# Mutational analysis of a minibinder against PilM

The target was the PilM protein from Burkholderiaceae, and the sequence used may represent a single domain of it. The site lay mostly on helices and combined hydrophobic side chains, a patch of charged residues and a tryptophan in a loop.

Target sequence: MPLLIALLVFFAFAADYEGSVWIRLQNARVSQEANAMGDSMRVYRSYVQQYATTNRGYIGQVPDSVLPTWYVRPTTVGNYVSSGTAYVYNTAPPQGLVAAIATRSAYLATVGTNVNGRLVGPAIGPTSTQVTLPAQVPQGSVVITP

Starting binder, 93 residues: SIKRIRIIFDETGASLVYDLETGILVLDNKDLTITDIDGNDVTIKKGRELMFIAYNKDTDSVVFAVEDEDSTNPDDFIVLMVPVSKLTIVLEN

The predicted pose of the binder on its target:
Amino acid sequence: MPLLIALLVFFAFAADYEGSVWIRLQNARVSQEANAMGDSMRVYRSYVQQYATTNRGYIGQVPDSVLPTWYVRPTTVGNYVSSGTAYVYNTAPPQGLVAAIATRSAYLATVGTNVNGRLVGPAIGPTSTQVTLPAQVPQGSVVITP
Amino acid sequence: SIKRIRIIFDETGASLVYDLETGILVLDNKDLTITDIDGNDVTIKKGRELMFIAYNKDTDSVVFAVEDEDSTNPDDFIVLMVPVSKLTIVLEN
Repeated sequence: MPLLIALLVFFAFAADYEGSVWIRLQNARVSQEANAMGDSMRVYRSYVQQYATTNRGYIGQVPDSVLPTWYVRPTTVGNYVSSGTAYVYNTAPPQGLVAAIATRSAYLATVGTNVNGRLVGPAIGPTSTQVTLPAQVPQGSVVITP
Repeated sequence: SIKRIRIIFDETGASLVYDLETGILVLDNKDLTITDIDGNDVTIKKGRELMFIAYNKDTDSVVFAVEDEDSTNPDDFIVLMVPVSKLTIVLEN
């Protein structure tokens, strides 16, 4: 979605100049989907976590109505909140999504794949962190946790 | 062929450069002092990477985010909403 919006803004301006620019934008966007998705998910988690911190008794999914009106949630992205903790997940992650989030956050984001209720990722050892995910986080999804 | 998109803030001449090969959006030429979406004046240093997050059609504005360097919390972002009317877009080879 964010990459598509960048192309739309650029296309609106470029259409006054050259039609061939549109073809080049289509080719460029193929390589950037993991980065755009990861950036969108990190911002989404920021707002969902703010809600969770302010509403520590909340349990469940934070609805889109509490998010900024400018934010457009990708359809594969969801959340779950419990005990002041926000989990953000993607059920149809583009290739390279975990790596994109990890590297673009300079490994400060805790991100991985939900493998049988455990978070498995590049900065998370199989036994050292033992991050257990709530059952409400879909199996096999890419997950960003606190 | 087009390799970069330059997004110029008209009031200051500060430029973001989007590299079409890498997908990295960087504040290229000078520091950007701007009012963020919450009304706070912020300065983003030259060389910082920004994230393109959204286009808000209701205000005809582009939404960028950047990590808050003064915070150790990876959830802390500075969010900018910039009207398209204040931007100039240039295609570069």

In the starting model, binder residues Ile37, Ile53, Asn56, Val63, Val79 and Met81 gathered around target Trp70. Binder Glu49, Glu67 and Asp75 formed salt bridges with target Arg104, Arg42 and Arg45, respectively.

Each trial mutated the best design so far, termed the reference, and was compared with it. All structures and effects on binding were computed, and none was measured experimentally.

## Trial 1: Thr22→Tyr and Phe77→Asp

The Thr22→Tyr and Phe77→Asp changes seemed to hurt predicted binding severely and were discarded. In the reference, binder Thr22 made a backbone hydrogen bond with target Gln32, and binder Phe77 rested against target Arg42, Val43 and Ser46. The variant could not be placed reliably. Exchanging a ring for a charge beside a valine may have been costly, but neither mutation was isolated.

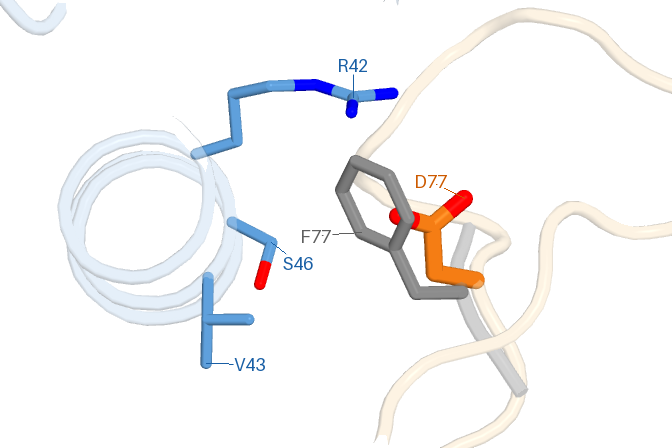
Phe77→Asp, with the old side chain in gray, the new one in orange and target Arg42, Val43 and Ser46 in blue. Here and below, any dashes link polar atoms that lie close in one sampled model; the text goes by what most predictions agree on, which may be fewer bonds.

## Trial 2: Thr22→Asn

Thr22→Asn, in a binder loop, had an essentially neutral influence on predicted binding and was not kept. The asparagine only grazed target Gln32 and Asn35, while a backbone hydrogen bond to Gln32 formed at binder Leu20 instead. One bond may have compensated for the other.

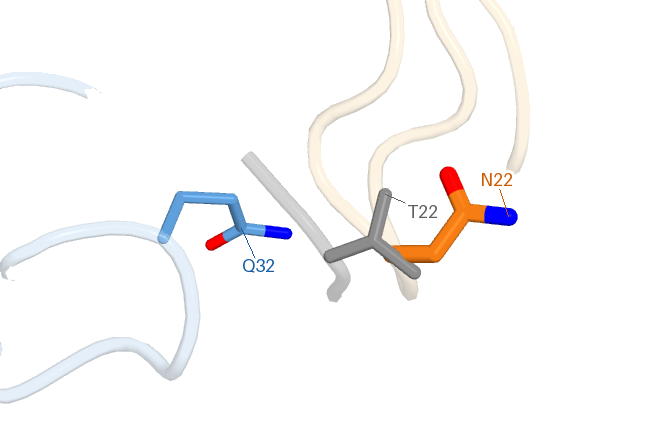
Thr22→Asn beside target Gln32.

## Trial 3: Met51→Asp and Asn56→Asp

Met51→Asp with Asn56→Asp appeared highly detrimental to modeled binding, and the reference stood. These residues shared a binder strand, where Met51 had contacted target Asp39 and Asn56 had contacted target Trp70. No dependable binding arrangement emerged. Repulsion between the new Asp51 and target Asp39 was one plausible cause.

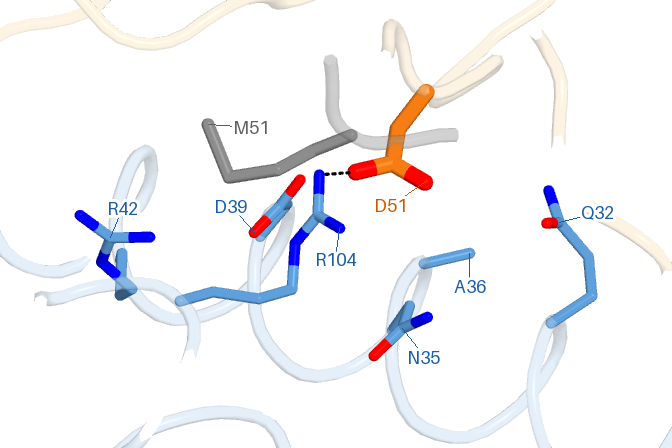
Met51→Asp among target Gln32, Asn35, Ala36, Asp39, Arg42 and Arg104.

## Trial 4: Phe77→Tyr and Ile89→Met

When Phe77→Tyr and Ile89→Met were applied, binding was predicted to weaken sharply, and both were dropped. Binder Phe77 had lain against target Arg42, Val43 and Ser46, and binder Ile89 against target Phe10. The variant's placement was too uncertain to show whether the added hydroxyl, the more flexible methionine or both were responsible.

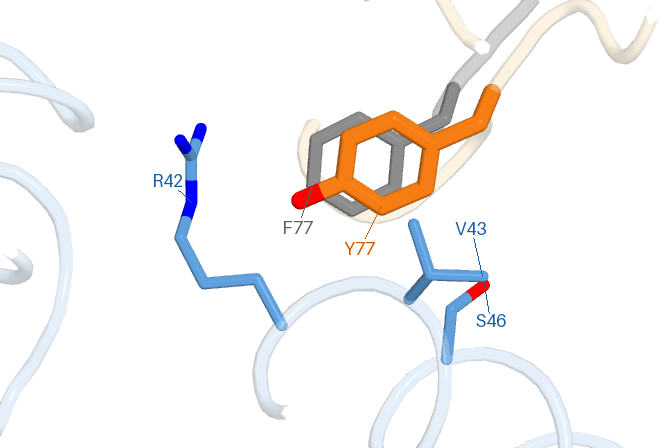
Phe77→Tyr beside target Arg42, Val43 and Ser46.

## Trial 5: Ala54→Lys and Val79→Ile

For the modeled complex, Ala54→Lys with Val79→Ile was a strongly affinity-reducing change and was not retained. Both strand positions had faced target Trp70, which Ala54 brushed and Val79 contacted more fully. The variant had no well-defined position on the target. A long, charged lysine may have disturbed the largely nonpolar surroundings of the tryptophan, although this trial could not separate the mutations.

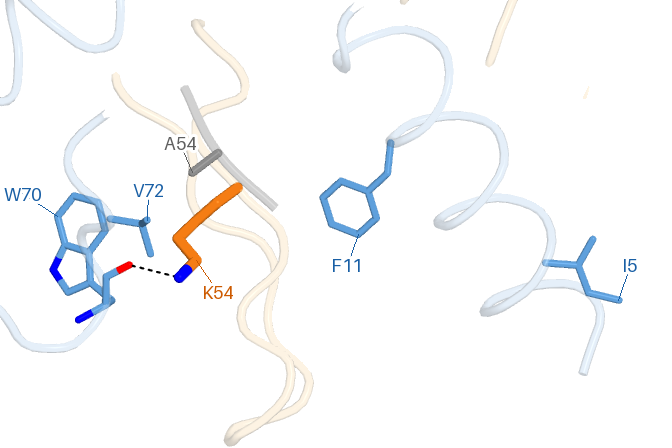
Ala54→Lys with target Ile5, Phe11, Trp70 and Val72.

## Trial 6: Met51→Leu

The Met51→Leu variant was predicted to bind less strongly and was set aside. Leucine still contacted target Asp39, but the binder shifted, so that its Pro74 reached target Ala109 and its Leu91 left target Val21. A branched side chain may have fitted less well than the flexible methionine, though the contacts gave no clear explanation.

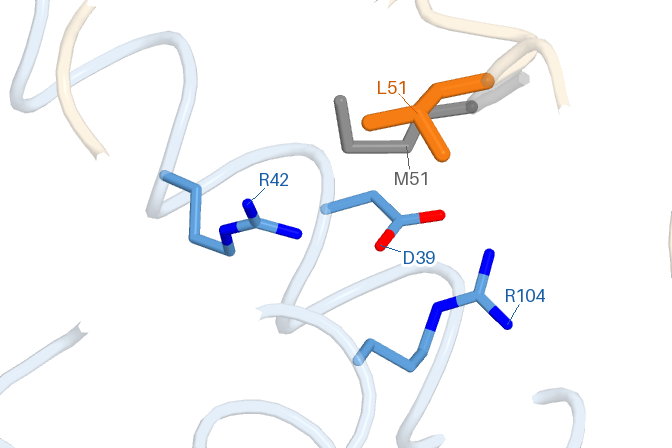
Met51→Leu near target Asp39, Arg42 and Arg104.

## Trial 7: Phe52→Pro and Val79→Phe

The Phe52→Pro and Val79→Phe changes seemed to hurt computed binding, leaving the reference unchanged. Binder residue 52 switched from target Ala6 to Leu3, and Phe79 reached target Val43 as well as Trp70. The binder moved and gained contacts through Tyr18 and Met51, but its Ile53 lost target Val43 and Tyr71. Proline, which lacks a backbone hydrogen-bond donor, may have distorted the strand, or the larger Phe79 may have displaced Ile53.

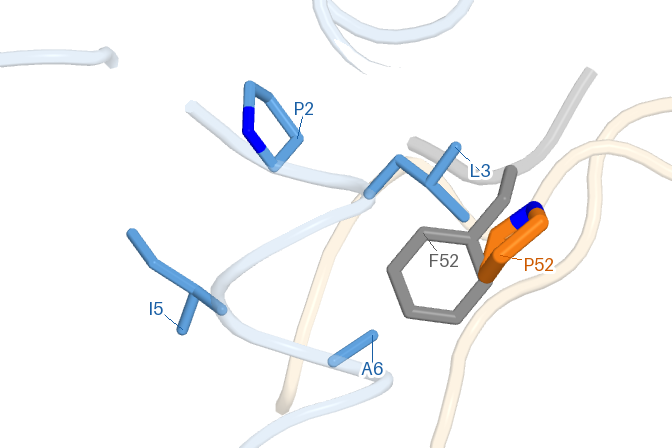
Phe52→Pro beside target Pro2, Leu3, Ile5 and Ala6.

## Trial 8: Leu20→His and Met51→Gly

Leu20→His and Met51→Gly together disfavored predicted binding and were rejected. In a shifted complex, binder His20 met target Phe13, whereas the leucine had met Ala28. Binder Gly51 made only glancing contact with target Asp39 and Arg104. Glycine removes side-chain packing and tends to destabilize strands, so it was a possible cause, but the histidine could also have contributed.

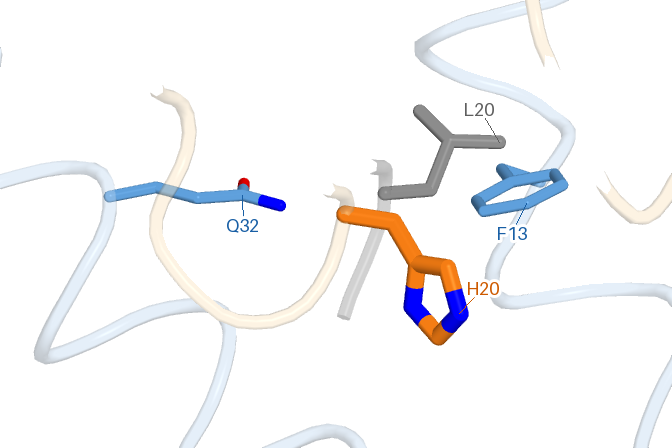
Leu20→His with target Phe13 and Gln32, with the old binder superimposed on the new pose.

## Trial 9: Val79→Ile

Val79→Ile appeared beneficial to modeled binding, and the variant became the reference. Isoleucine preserved the contact with target Trp70, and its extra carbon may have filled the space beside the ring more completely. The binder also shifted, bringing its Tyr18 against target Gln32 with a hydrogen bond, while its Thr22 lost Gln32 and its Leu91 lost target Val21. This result implicated Ala54→Lys, alone or in combination, in the loss in trial 5.

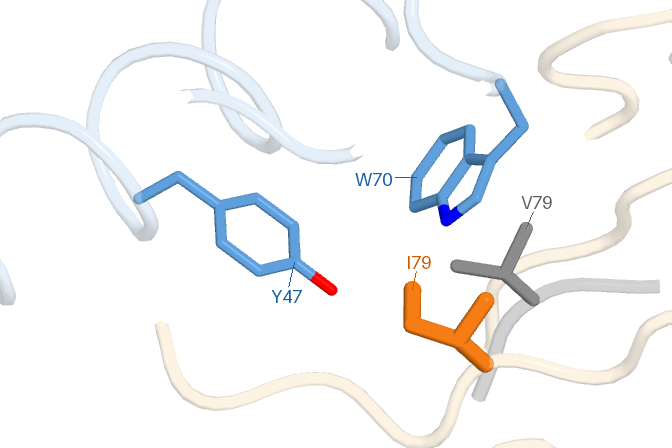
Val79→Ile beside target Tyr47 and Trp70.

## Trial 10: Glu67→Asp

When Glu67→Asp was applied, binding was predicted to strengthen, and the mutation joined Val79→Ile in the reference. The shorter acid kept the salt bridge from this binder strand to target Arg42. As the binder moved, its Ile7, Leu20 and Val62 met target Phe11, Leu25 and Phe10, respectively, while its Tyr18 and Phe52 lost some packing. Holding the same charge pair on a shorter side chain may have allowed a better hydrophobic fit elsewhere.

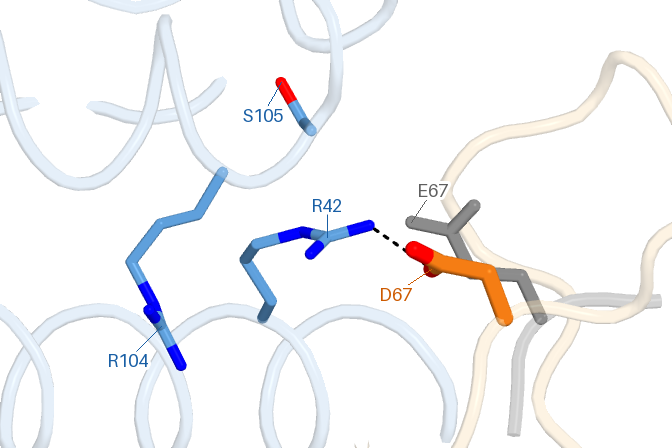
Glu67→Asp with target Arg42, Arg104 and Ser105.

## Trial 11: Asn56→Asp

For the modeled complex, Asn56→Asp was a roughly affinity-neutral change, and the reference stood. Aspartate lay against target Trp70, as the similarly shaped asparagine had. Binder Ala54 gained contact with that ring, while binder Tyr18 lost target Phe11 and Gln32. This tolerance suggested that Met51→Asp had caused the damage in trial 3, although the reference had since changed.

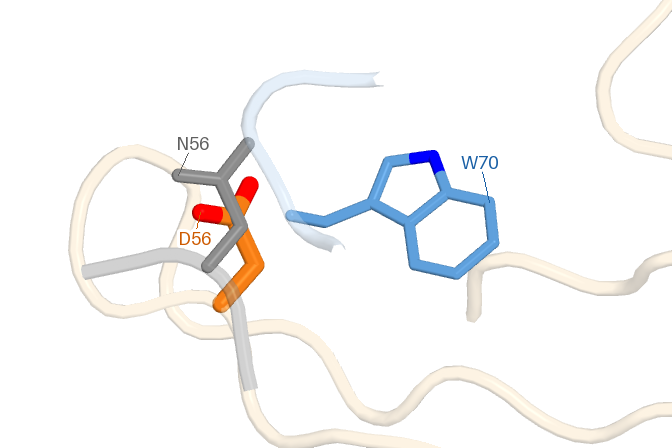
Asn56→Asp beside target Trp70.

## Trial 12: Met51→Arg

The Met51→Arg variant was expected from its model to bind far less strongly and was discarded. Arginine kept the contact with target Asp39, added a salt bridge to it and hydrogen-bonded to the backbone of target Arg104. However, it also placed a positive charge close to target Arg42 and Arg104, and the shifted binder lost hydrophobic contacts with target Leu7, Phe10 and Ala14. Repulsion and lost packing probably outweighed the new bonds.

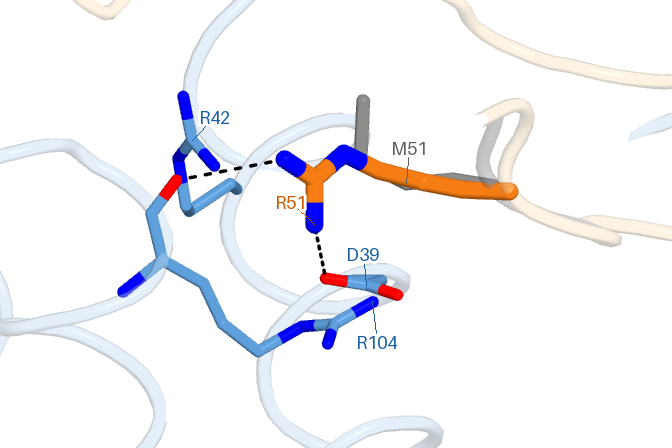
Met51→Arg among target Asp39, Arg42 and Arg104.

## Trial 13: Val62→Leu and Phe77→Leu

The Val62→Leu and Phe77→Leu changes together seemed to do little to predicted binding, and the pair was not adopted. Binder Leu62 lost the valine's contact with target Phe10, while Leu77 kept target Arg42 and Val43 but not Ser46. The binder shifted, gaining contacts with target Arg45 and Arg104 and losing others with Leu7 and Phe11. These gains and losses may have canceled.

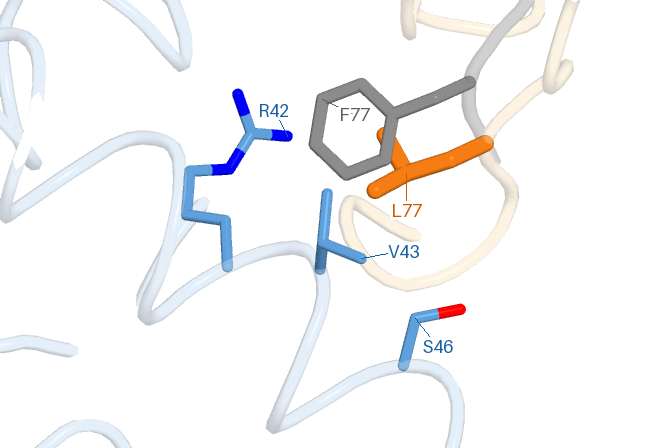
Phe77→Leu with target Arg42, Val43 and Ser46.

## Trial 14: Asn56→Asp and Phe77→Leu

Asn56→Asp combined with Phe77→Leu favored predicted binding, and both entered the reference. Binder Asp56 stayed against target Trp70, and Leu77 again contacted target Arg42 and Val43 without Ser46. Binder Asp75 gained packing against target Arg45, although some contacts with target Leu7 and Phe11 disappeared. The contacts did not clearly explain the gain. Because Asn56→Asp alone had been neutral and Phe77→Leu was not tried alone, the benefit could have come from the leucine or from the combination.

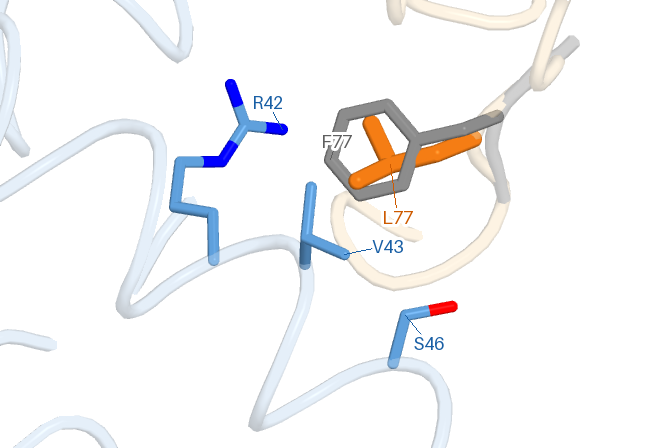
Phe77→Leu beside target Arg42, Val43 and Ser46.

## Trial 15: Leu77→Asp

Leu77→Asp appeared severely detrimental to computed binding, so the leucine stayed. It had covered target Arg42 and Val43, and without it no reliable complex was obtained. Although an acid could in principle pair with the arginine, this position seemed to need nonpolar packing, consistent with trial 1.

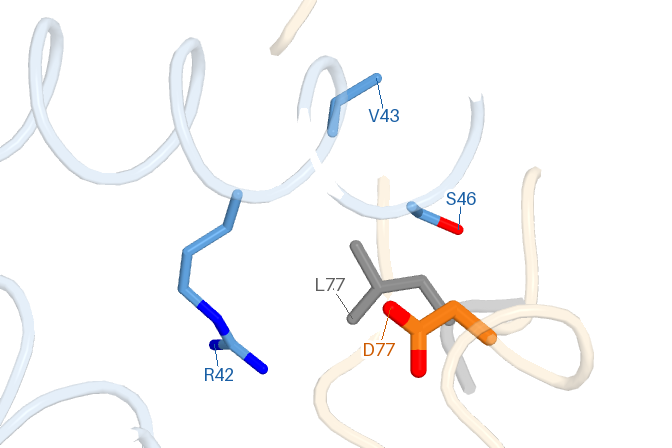
Leu77→Asp with target Arg42, Val43 and Ser46, with the variant superimposed on the earlier design's pose.

## Trial 16: Ile53→Lys

When Ile53→Lys was applied, binding was predicted to weaken greatly, and the mutation was dropped. Binder Ile53 had rested against target Asp39 and Val43, whereas the variant could not be positioned with any certainty. Losing hydrophobic contact and partly burying a charge probably cost more than any attraction to the aspartate could repay.

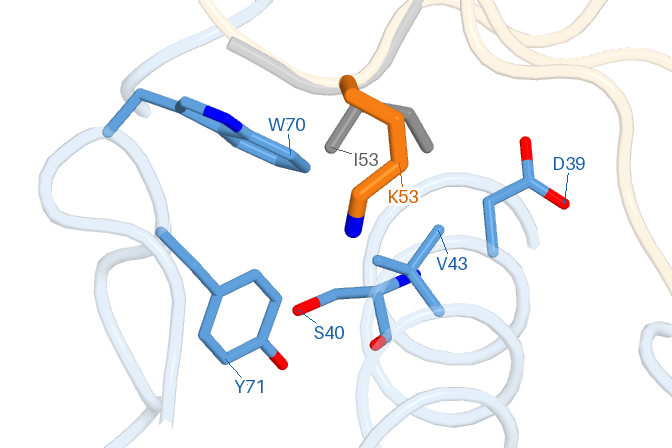
Ile53→Lys among target Asp39, Ser40, Val43, Trp70 and Tyr71, with the variant superimposed on the earlier design's pose.

## Trial 17: Leu91→Phe

For the modeled complex, Leu91→Phe was an approximately affinity-neutral change and was not retained. Binder Leu91 had no consistent partner in the reference, and the larger phenylalanine reached target Val21. This apparently peripheral contact seemed to add little.

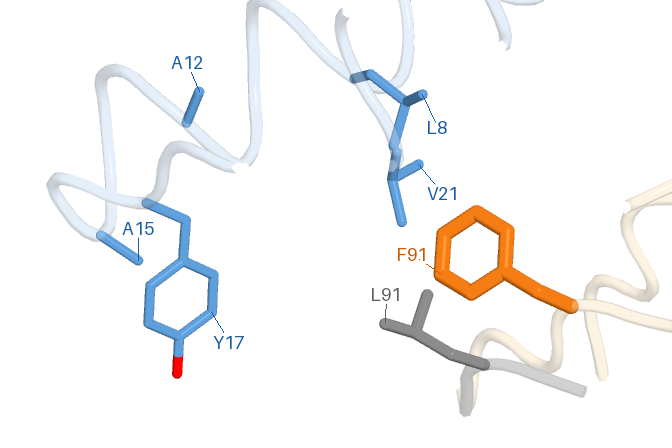
Leu91→Phe near target Leu8, Ala12, Ala15, Tyr17 and Val21.

## Final design

The best design came from trial 14 and carried Asn56→Asp, Glu67→Asp, Phe77→Leu and Val79→Ile. It was predicted to bind far better than the starting design, and its interface was modeled with confidence.

Final sequence: SIKRIRIIFDETGASLVYDLETGILVLDNKDLTITDIDGNDVTIKKGRELMFIAYDKDTDSVVFAVDDEDSTNPDDLIILMVPVSKLTIVLEN

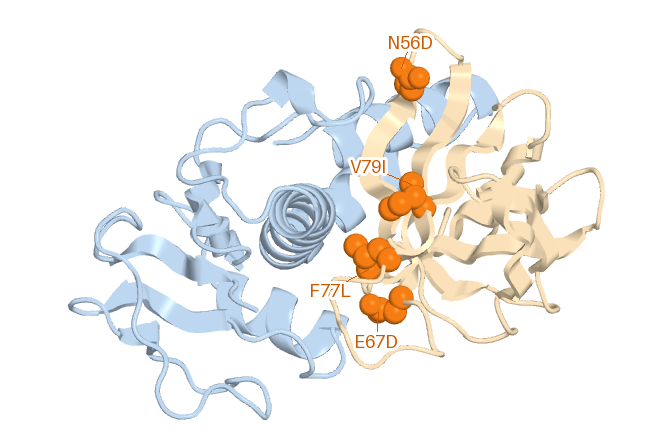
The final complex, with the target in pale blue, the binder in pale orange and side chains that differ from the start as orange spheres.

## What the predictions favored against PilM

The predictions favored a mostly hydrophobic surround for target Trp70, supplied by binder Ile37, Val63, Ile79 and Met81. Isoleucine was preferred to valine at position 79, and position 56 accepted asparagine or aspartate. Against the target helix bearing Asp39, Arg42 and Val43, the preferred binder side chains were also nonpolar: methionine at 51, isoleucine at 53 and leucine at 77, the last in combination with Asp56. Binder Phe52 and Ile89 extended the hydrophobic contact to target Leu4, Leu7 and Phe11.

Acidic side chains at binder positions 49, 67 and 75 paired with target Arg104, Arg42 and Arg45. Of these positions only 67 was varied, and there the shorter aspartate was favored.

The clearest changes to avoid were charges at the binder's nonpolar packing positions. Arg51, Lys53 and Asp77 each greatly reduced predicted binding, despite an opposite charge nearby on the target, and even leucine was a poorer choice than methionine at 51. Asp51, Gly51, Pro52, Lys54, Tyr77 and Phe79 also warranted caution, although they occurred only in unfavorable double mutants.